# Tuning a minibinder against a Meloidogyne UBX domain-containing protein

The target is a UBX domain-containing protein, or possibly one domain of it, from the root-knot nematode genus Meloidogyne. The site is mainly one face of a long helix, together with nearby loops and the end of the chain.

Target sequence: MNEQQNEYDRALAIDRQKAQERKQIEQQRLVEERLIREAAERARARTERLCRRREEIKANESEQEALLASDAQSEIIRIRITFPNGVNAERRFRQNDSLERLFNAVFIHPECPEHFSLVTNFPVTRLNCAPVWYLNEFEQKENGDEVGAKQNGFMPIKTFAEWGLKYSANVMVQDDDA

Starting binder, 76 residues: SDEQYRWARELLRKAKDPYIAAFLRRLRRKFRKNPEDMKEFEKILKEVGENSEGMTADEIIMEIQRRAVRYQLRKQ

Predicted starting complex, target first:
Amino acid sequence: MNEQQNEYDRALAIDRQKAQERKQIEQQRLVEERLIREAAERARARTERLCRRREEIKANESEQEALLASDAQSEIIRIRITFPNGVNAERRFRQNDSLERLFNAVFIHPECPEHFSLVTNFPVTRLNCAPVWYLNEFEQKENGDEVGAKQNGFMPIKTFAEWGLKYSANVMVQDDDA
Amino acid sequence: SDEQYRWARELLRKAKDPYIAAFLRRLRRKFRKNPEDMKEFEKILKEVGENSEGMTADEIIMEIQRRAVRYQLRKQ
Repeated sequence: MNEQQNEYDRALAIDRQKAQERKQIEQQRLVEERLIREAAERARARTERLCRRREEIKANESEQEALLASDAQSEIIRIRITFPNGVNAERRFRQNDSLERLFNAVFIHPECPEHFSLVTNFPVTRLNCAPVWYLNEFEQKENGDEVGAKQNGFMPIKTFAEWGLKYSANVMVQDDDA
Repeated sequence: SDEQYRWARELLRKAKDPYIAAFLRRLRRKFRKNPEDMKEFEKILKEVGENSEGMTADEIIMEIQRRAVRYQLRKQ
């Protein structure tokens, strides 16, 4: 009978459509997983680059701290640094040092998170102290657009004196990935 | 909600693959920048949480991330 053949044909068409839908769903899942794994690999590579940078910076900053300790004539600013877990550190700088020196001192500290900002108290203000290479590690790759990191990298980093930090200040380390 | 965020933090503490778990932290930050995206992220957390029985922390994190990536691809 033609009606029995037609119902059989309709059932087969429905089964084929469901099989195609399952295959499409599985392929989409595989694409999604690949994108996540590729992002994880980029994050691992970034961590390795940051570790190498940290070691390079440690050597230079140890030398500079030793030089400062012997310099009784310089105008000194004392910075109290508070990390997200409540650990405190104190570092000394010349008032004419670049704020990048503060960034370096924080960046090499064992308690420093990988992705961080420095914030002052009263008023609460984010310090512009991060070098372009650091900004590029976090903003360009996450956006895919590249624009934000380039714009931030064109703003020059001030000295402690130019920012208005005098004698002493408290700085908090904010974990930007928390 | 606060309960969803506490649950998500516990997942991240239990994760065995730190680089996969770190991706979830970055997705949350990205979604937080736009209220509509943040609403979708909270919906994803709720739906995955309700369907997570028998799953490891890493499996739950992967599912949350898959749904978030799917949402981002649809917005393009």

Every structure and binding effect described here is a computed prediction, not a measurement.

The binder starts out engaging the target with helices 2 and 4. On helix 2, Y19 and F23 rest on the target helix between I36 and R44, while R26, R28 and R29 reach toward the target's loops. Helix 4 covers the target's E32, E33 and I36. Each variant is built on the best design so far, the working design, and compared with it.

## Y19D

Under Y19D, predicted affinity drops sharply. The binder's Y19 lies against the target's A40, A43 and R44, and with aspartate there the model finds no reliable binding arrangement. A short, charged side chain is probably a poor substitute for a ring covering alanine methyl groups.

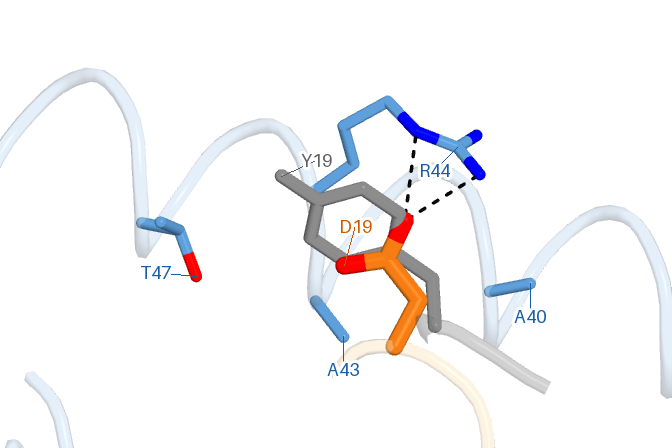
Y19D beside the target's A40, A43, R44 and T47, with the old side chain in gray, the new one in orange and target residues in blue. The close-ups each come from a single predicted structure, whose polar contacts are dashed; a bond that most other predictions lack is treated as absent in the text.

## F23M + K30I + R66T

Given F23M + K30I + R66T, the variant is expected to bind far less well than the working design. Beforehand, the binder's F23 touches target I36 and A39, its K30 grazes target E142, and its R66 forms a salt bridge with target E33. Threonine cannot make that bridge, but the variant has no dependable placement, so the blame cannot be divided.

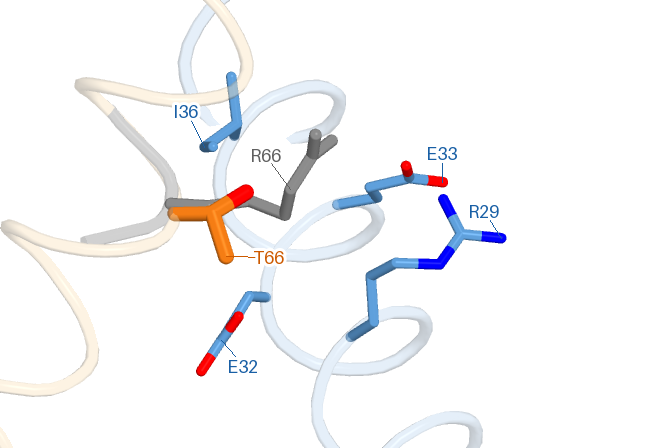
R66T, overlaid on the earlier design's pose, near the target's R29, E32, E33 and I36.

## Y19W + R66E + R70D

In the model, Y19W + R66E + R70D makes the binder much less sticky, and its position becomes uncertain. The binder's R66 and R70 pair with the target's E33 and E32, respectively, so reversing both charges plausibly turns attraction into repulsion. The larger ring at binder position 19 may also contribute.

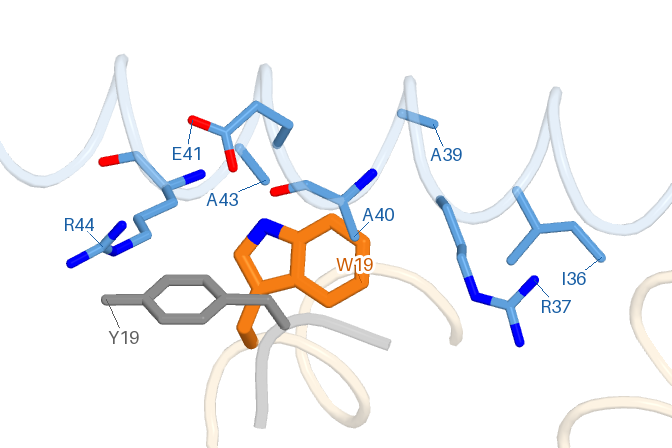
Y19W, overlaid on the earlier design's pose, near the target's I36, A39, A40, A43 and R44.

## F23A

With F23A, computed affinity rises substantially, and this becomes the working design. Phenylalanine touches the target's I36 and A39, whereas alanine touches only A39. The binder's V69 also leaves target I36, and the binder's R66 is no longer close to the like-charged target R29.

Why would less contact help? Helix 2 lies opposite small target residues here, and removing the ring may let the helices settle together more comfortably.

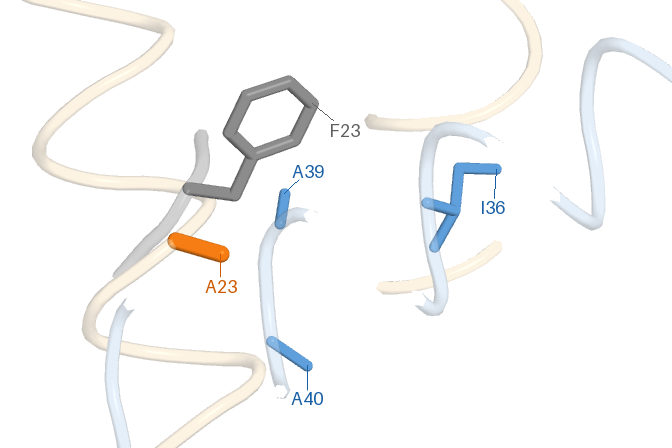
F23A facing the target's I36, A39 and A40.

## Y19D on the F23A background

Carrying Y19D, the variant is expected to fall far short of the working design. Tyrosine now spans the target's A40, A43, R44 and T47, while aspartate reaches only A40 and R44. The binder's R29 gains a hydrogen bond to target H115 and a salt bridge to target D177, but these apparently cannot make up for the missing ring.

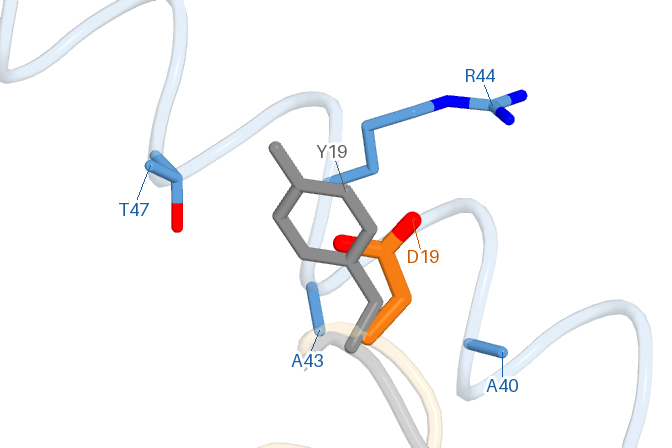
Y19D alongside the target's A40, A43, R44 and T47.

## R26D + R32H + Q65M

R26D + R32H + Q65M renders the binder stickier in the prediction, and all three replacements join F23A in the working design.

The binder's R26 bonds to the target's H115, F138 and D177, but sits near the positive target R46. D26 turns that repulsion into a salt bridge and makes a backbone hydrogen bond to target Q140, though it lies near the negative D177. Binder position 32 loses its hydrogen bond to the backbone of target A178. M65 offers target I36 a greasier partner than glutamine. Both the charge reversal and the methionine make chemical sense, but this variant cannot separate them.

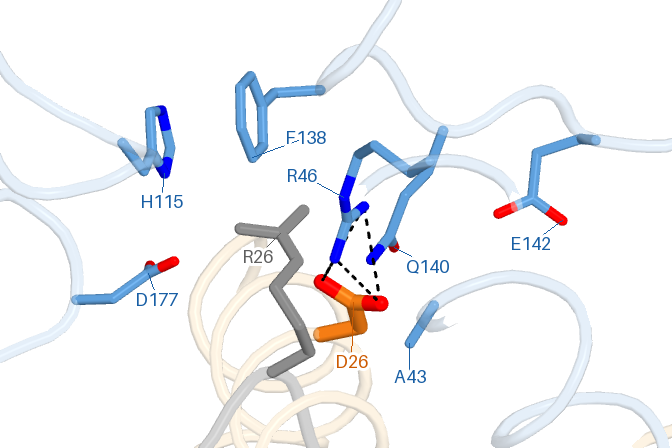
R26D among the target's R46, H115, F138, Q140, E142 and D177.

## Y19D + A23V + K30R

Under Y19D + A23V + K30R, modelled affinity moves downward. The binder's D19 trades tyrosine's packing for a salt bridge with target R44, and its V23 touches target A40 as well as A39. Its R30 only brushes target E142, where lysine lay against Q140. Losing the tyrosine is a likely cause, though the contacts do not explain why the drop is milder than with Y19D alone.

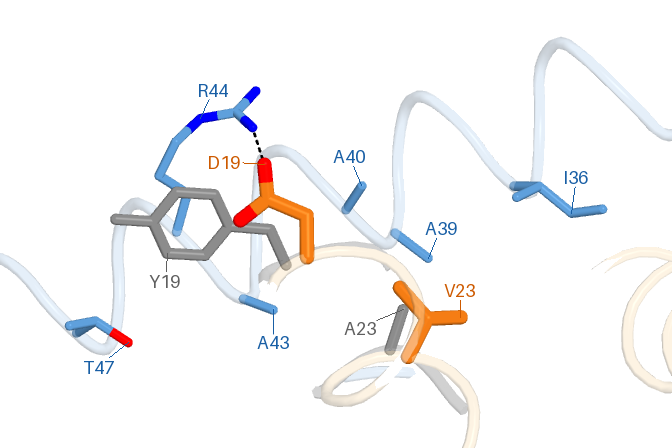
Y19D and A23V opposite the target's A39, A40, A43 and R44.

## A23M + R25H + D26N

Given A23M + R25H + D26N, binding is expected to be much weaker, and no convincing complex emerges. The variant puts bulk back opposite target A39, replaces the arginine that rests on target D177, and removes the charge that pairs with target R46. Any of these could matter.

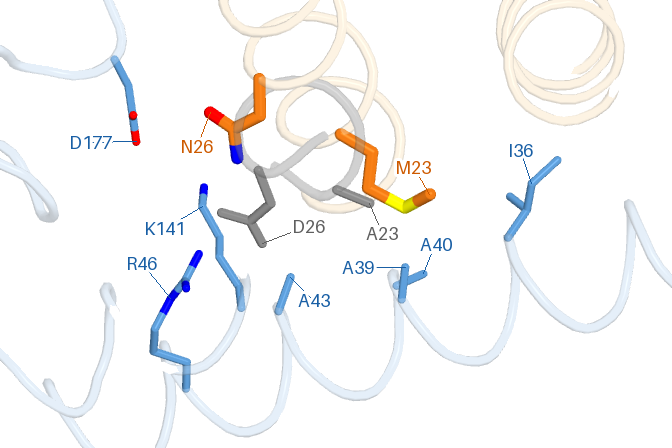
A23M and D26N near the target's A39, A40, R46 and D177.

## A23K + R66K + R70N

The model finds the binder far less sticky with A23K + R66K + R70N and cannot place it reliably. Lysine at binder position 23 brings length and charge to the nonpolar spot at target A39. Position 66, which now leans on target I36, stays positive, but N70 cannot keep arginine's salt bridge to target E32. Positions 23 and 70 are both reasonable suspects.

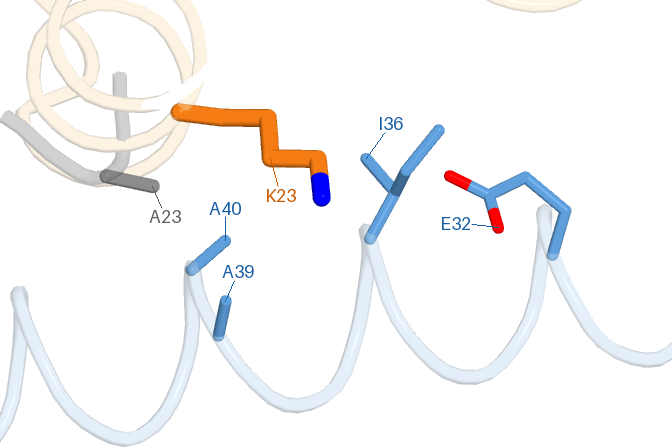
A23K near the target's E32, I36, A39 and A40.

## A22Q + K30N + R66Y

Under A22Q + K30N + R66Y, predicted affinity hardly moves, so the working design stays. The binder's Q22 meets target A43 and hydrogen bonds to D177, where alanine made only glancing contact with the site. Its Y66 spreads over the target's R29, E32, E33 and I36, while its N30 lets go of target Q140. Gains and losses may cancel, or these contacts may be worth little.

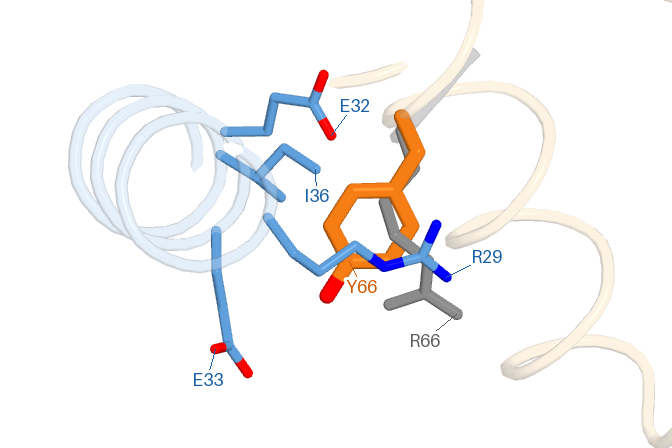
R66Y against the target's R29, E32, E33 and I36.

## A23R

With A23R alone, the variant is expected to trail the working design by a wide margin. Alanine sits against the target's A39, but arginine leaves the binder without a credible docking position. This isolates position 23 and suggests that a long, charged side chain does not fit between the helices.

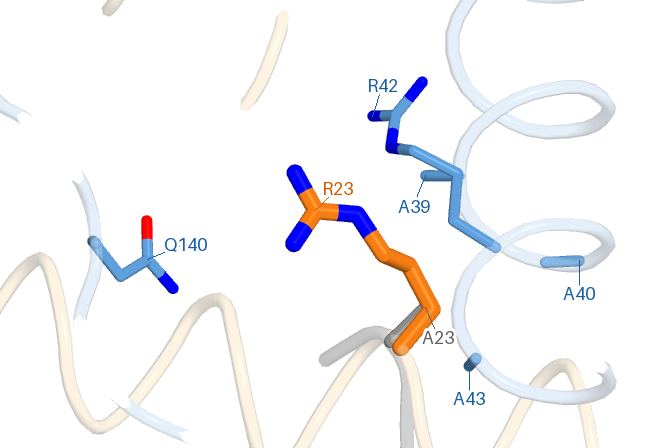
A23R near the target's A39, A40, R42 and A43.

## D26E + L27F + R28L

D26E + L27F + R28L leaves the binder much less sticky in the calculation. The binder's E26 keeps the salt bridge to target R46, and its F27 gains contact with target A39. However, its L28 loses arginine's hydrogen bonds to the backbone of target D177 and A178, and its Y19 comes off target A40. The lost anchor or a shifted helix could be responsible; the salt bridge alone is evidently not enough.

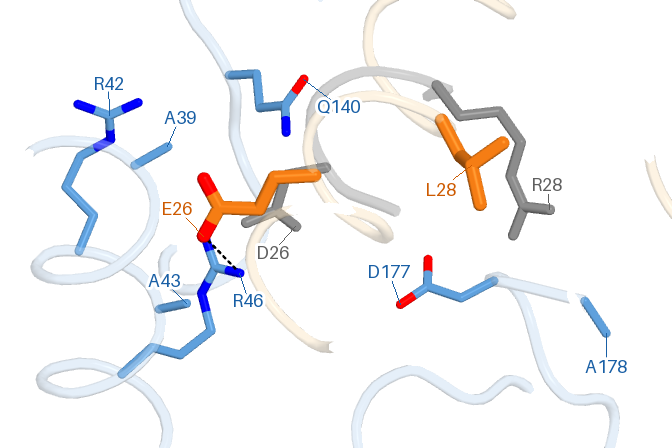
D26E and R28L near the target's R46, Q140, D177 and A178.

## Y19Q + R28W + R29E

Under Y19Q + R28W + R29E, computed affinity falls steeply and the binding mode is unresolved. The binder loses its ring over target A40 and R44, along with the arginine that holds the target's terminal backbone. Its R29, which bonds to target H115 and D177, also turns negative and might repel D177. The individual costs are unknown.

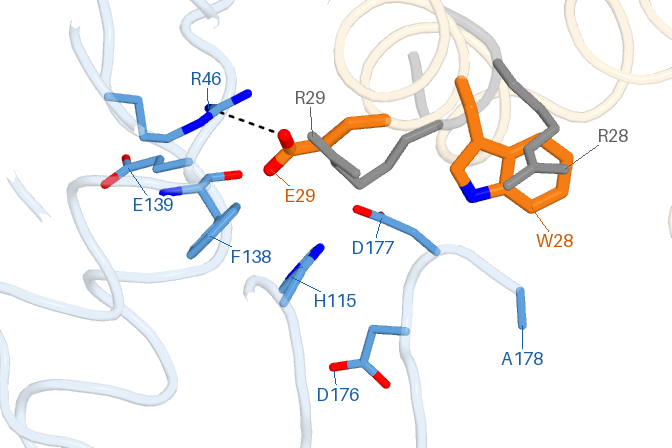
R28W and R29E near the target's R46, H115, D177 and A178.

## Y5I + R9K + L27A

Given Y5I + R9K + L27A, the variant is expected to roughly match the working design, and it is not kept. Binder position 5 has no lasting target contact either way. K9 gives up arginine's contact with target A178, and A27 loses leucine's light touch on target Q140. These positions appear peripheral.

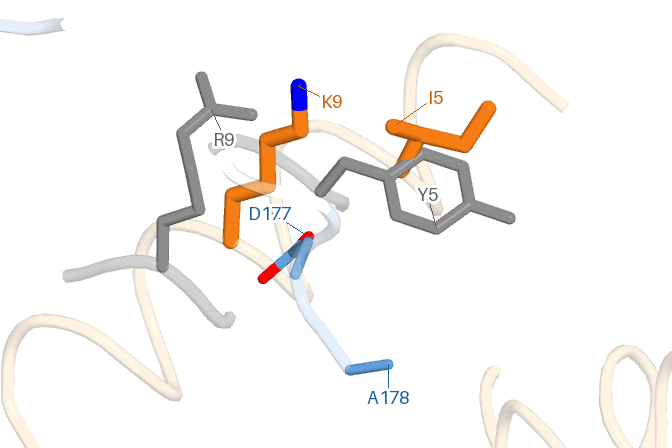
R9K and Y5I, shown with the target's D177 and A178.

## K30M

In the model, K30M makes the binder neither more nor less sticky, so lysine stays. Methionine rests on target Q140 as lysine does, suggesting that this contact needs no charge. The binder's K33 gains a salt bridge to target E139, while its D26 loses the backbone hydrogen bond to Q140. That bond also disappears in the other variants with unchanged predicted affinity, so it looks dispensable.

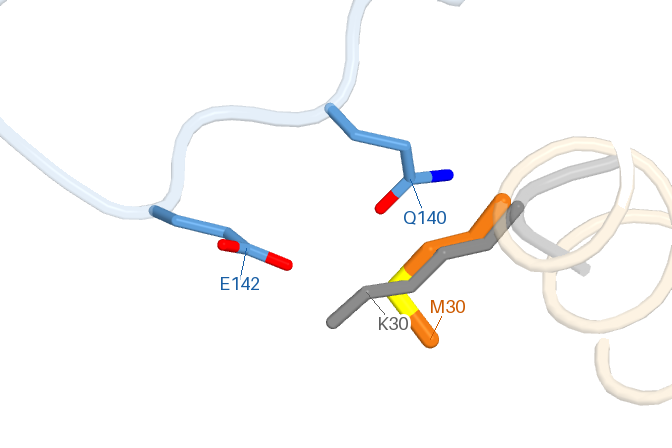
K30M beside the target's Q140 and E142.

## D26Q + K30W + L73Q

With D26Q + K30W + L73Q, predicted affinity declines. The binder's Q26 makes a hydrogen bond to target R46 in place of the salt bridge, and its W30 only skims target Q140 and E142. Its Q73 keeps leucine's contact with target L35 and adds a hydrogen bond to target Q28. The weaker pairing with R46 is one plausible cause.

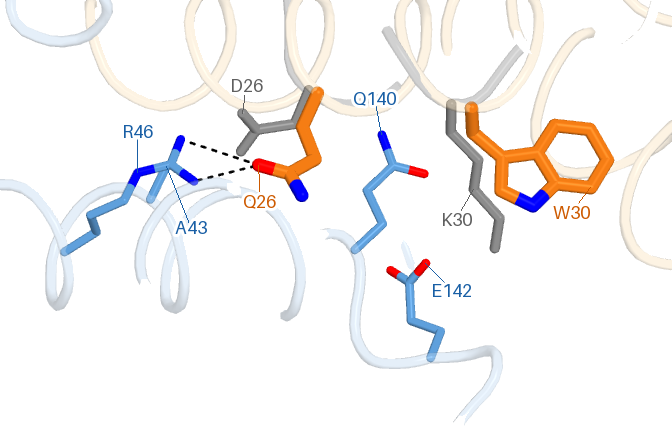
D26Q and K30W near the target's A43, R46, Q140 and E142.

## D26R

Given D26R, the variant is expected to fall short of the working design. Restoring arginine regains a hydrogen bond to the backbone of target F138, but puts a positive charge beside target R46 again, in place of the salt bridge. The binder's R29 also loses its hydrogen bond to target H115. This lone reversal supports aspartate as a contributor to the earlier gain.

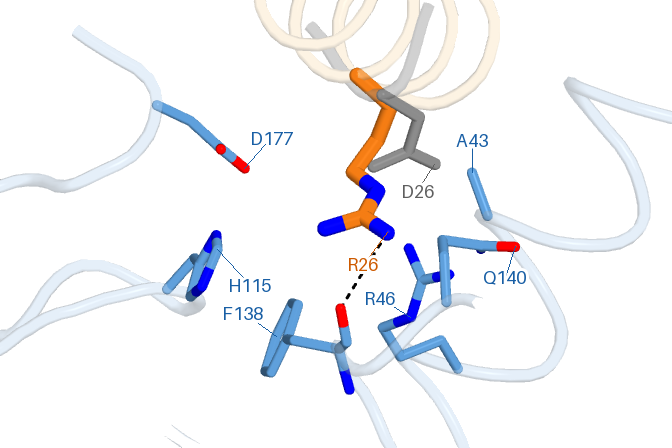
D26R among the target's R46, H115, F138, Q140 and D177.

## Y19W + R25H + D26Q

Y19W + R25H + D26Q makes the modelled binder much less sticky. The binder's W19 keeps tyrosine's contacts with target A40 and R44 and extends to T47. Its H25 and Q26, though, keep only faint contact with target D177 and R46, respectively. Loosening that polar cluster may outweigh the extra coverage, although tryptophan could carry a cost of its own.

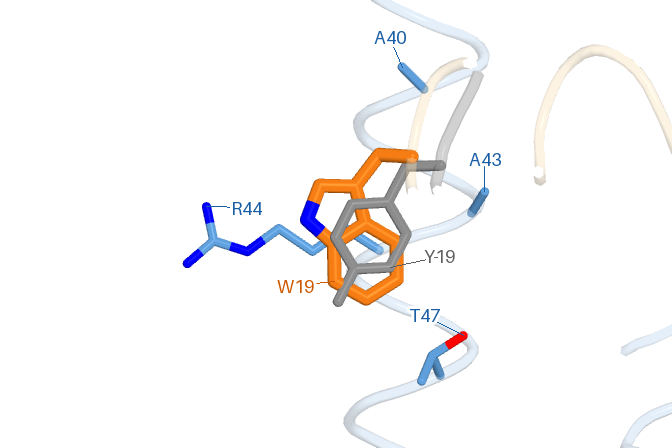
Y19W against the target's A40, A43, R44 and T47.

## The resulting design

The best design overall is F23A + R26D + R32H + Q65M. It is predicted to bind far better than the starting binder, and its interface is modelled with confidence.

Final sequence: SDEQYRWARELLRKAKDPYIAAALRDLRRKFHKNPEDMKEFEKILKEVGENSEGMTADEIIMEIMRRAVRYQLRKQ

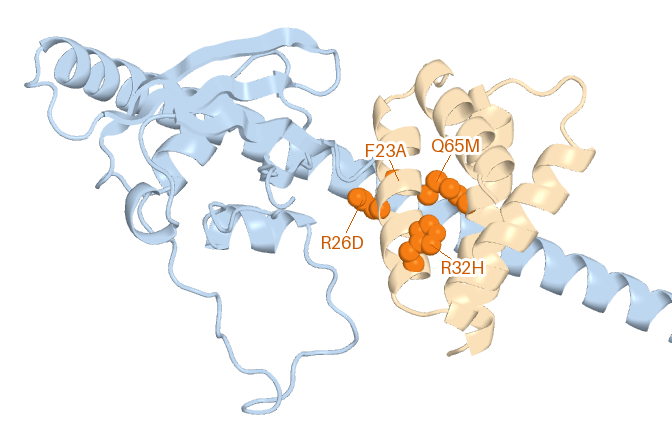
The whole final complex, with the target in pale blue, the binder in pale orange and side chains that differ from the start as orange spheres.

## What this target wants from a binder

The clearest preferences are on binder helix 2. The predictions favor tyrosine at 19 over the target's A40 and R44, a small alanine at 23 opposite target A39, and aspartate at 26 to pair with target R46. They disfavor aspartate at 19, phenylalanine or arginine at 23, and arginine at 26.

The evidence elsewhere is less direct, resting on contacts and combined replacements. It favors keeping the binder's R25, R28 and R29 against the target's acidic tail. On helix 4, the modelled interface uses nonpolar M62, M65, V69 and L73 over the target's L35 and I36, with the binder's R70 paired to target E32. Acidic side chains facing the target's E32 and E33 are best avoided.

Binder positions 5, 9, 22 and 30 appear more forgiving, and 66 accepts tyrosine in one combination. Overall, the predictions favor a close fit between the helices and well-matched charges over simply adding contacts.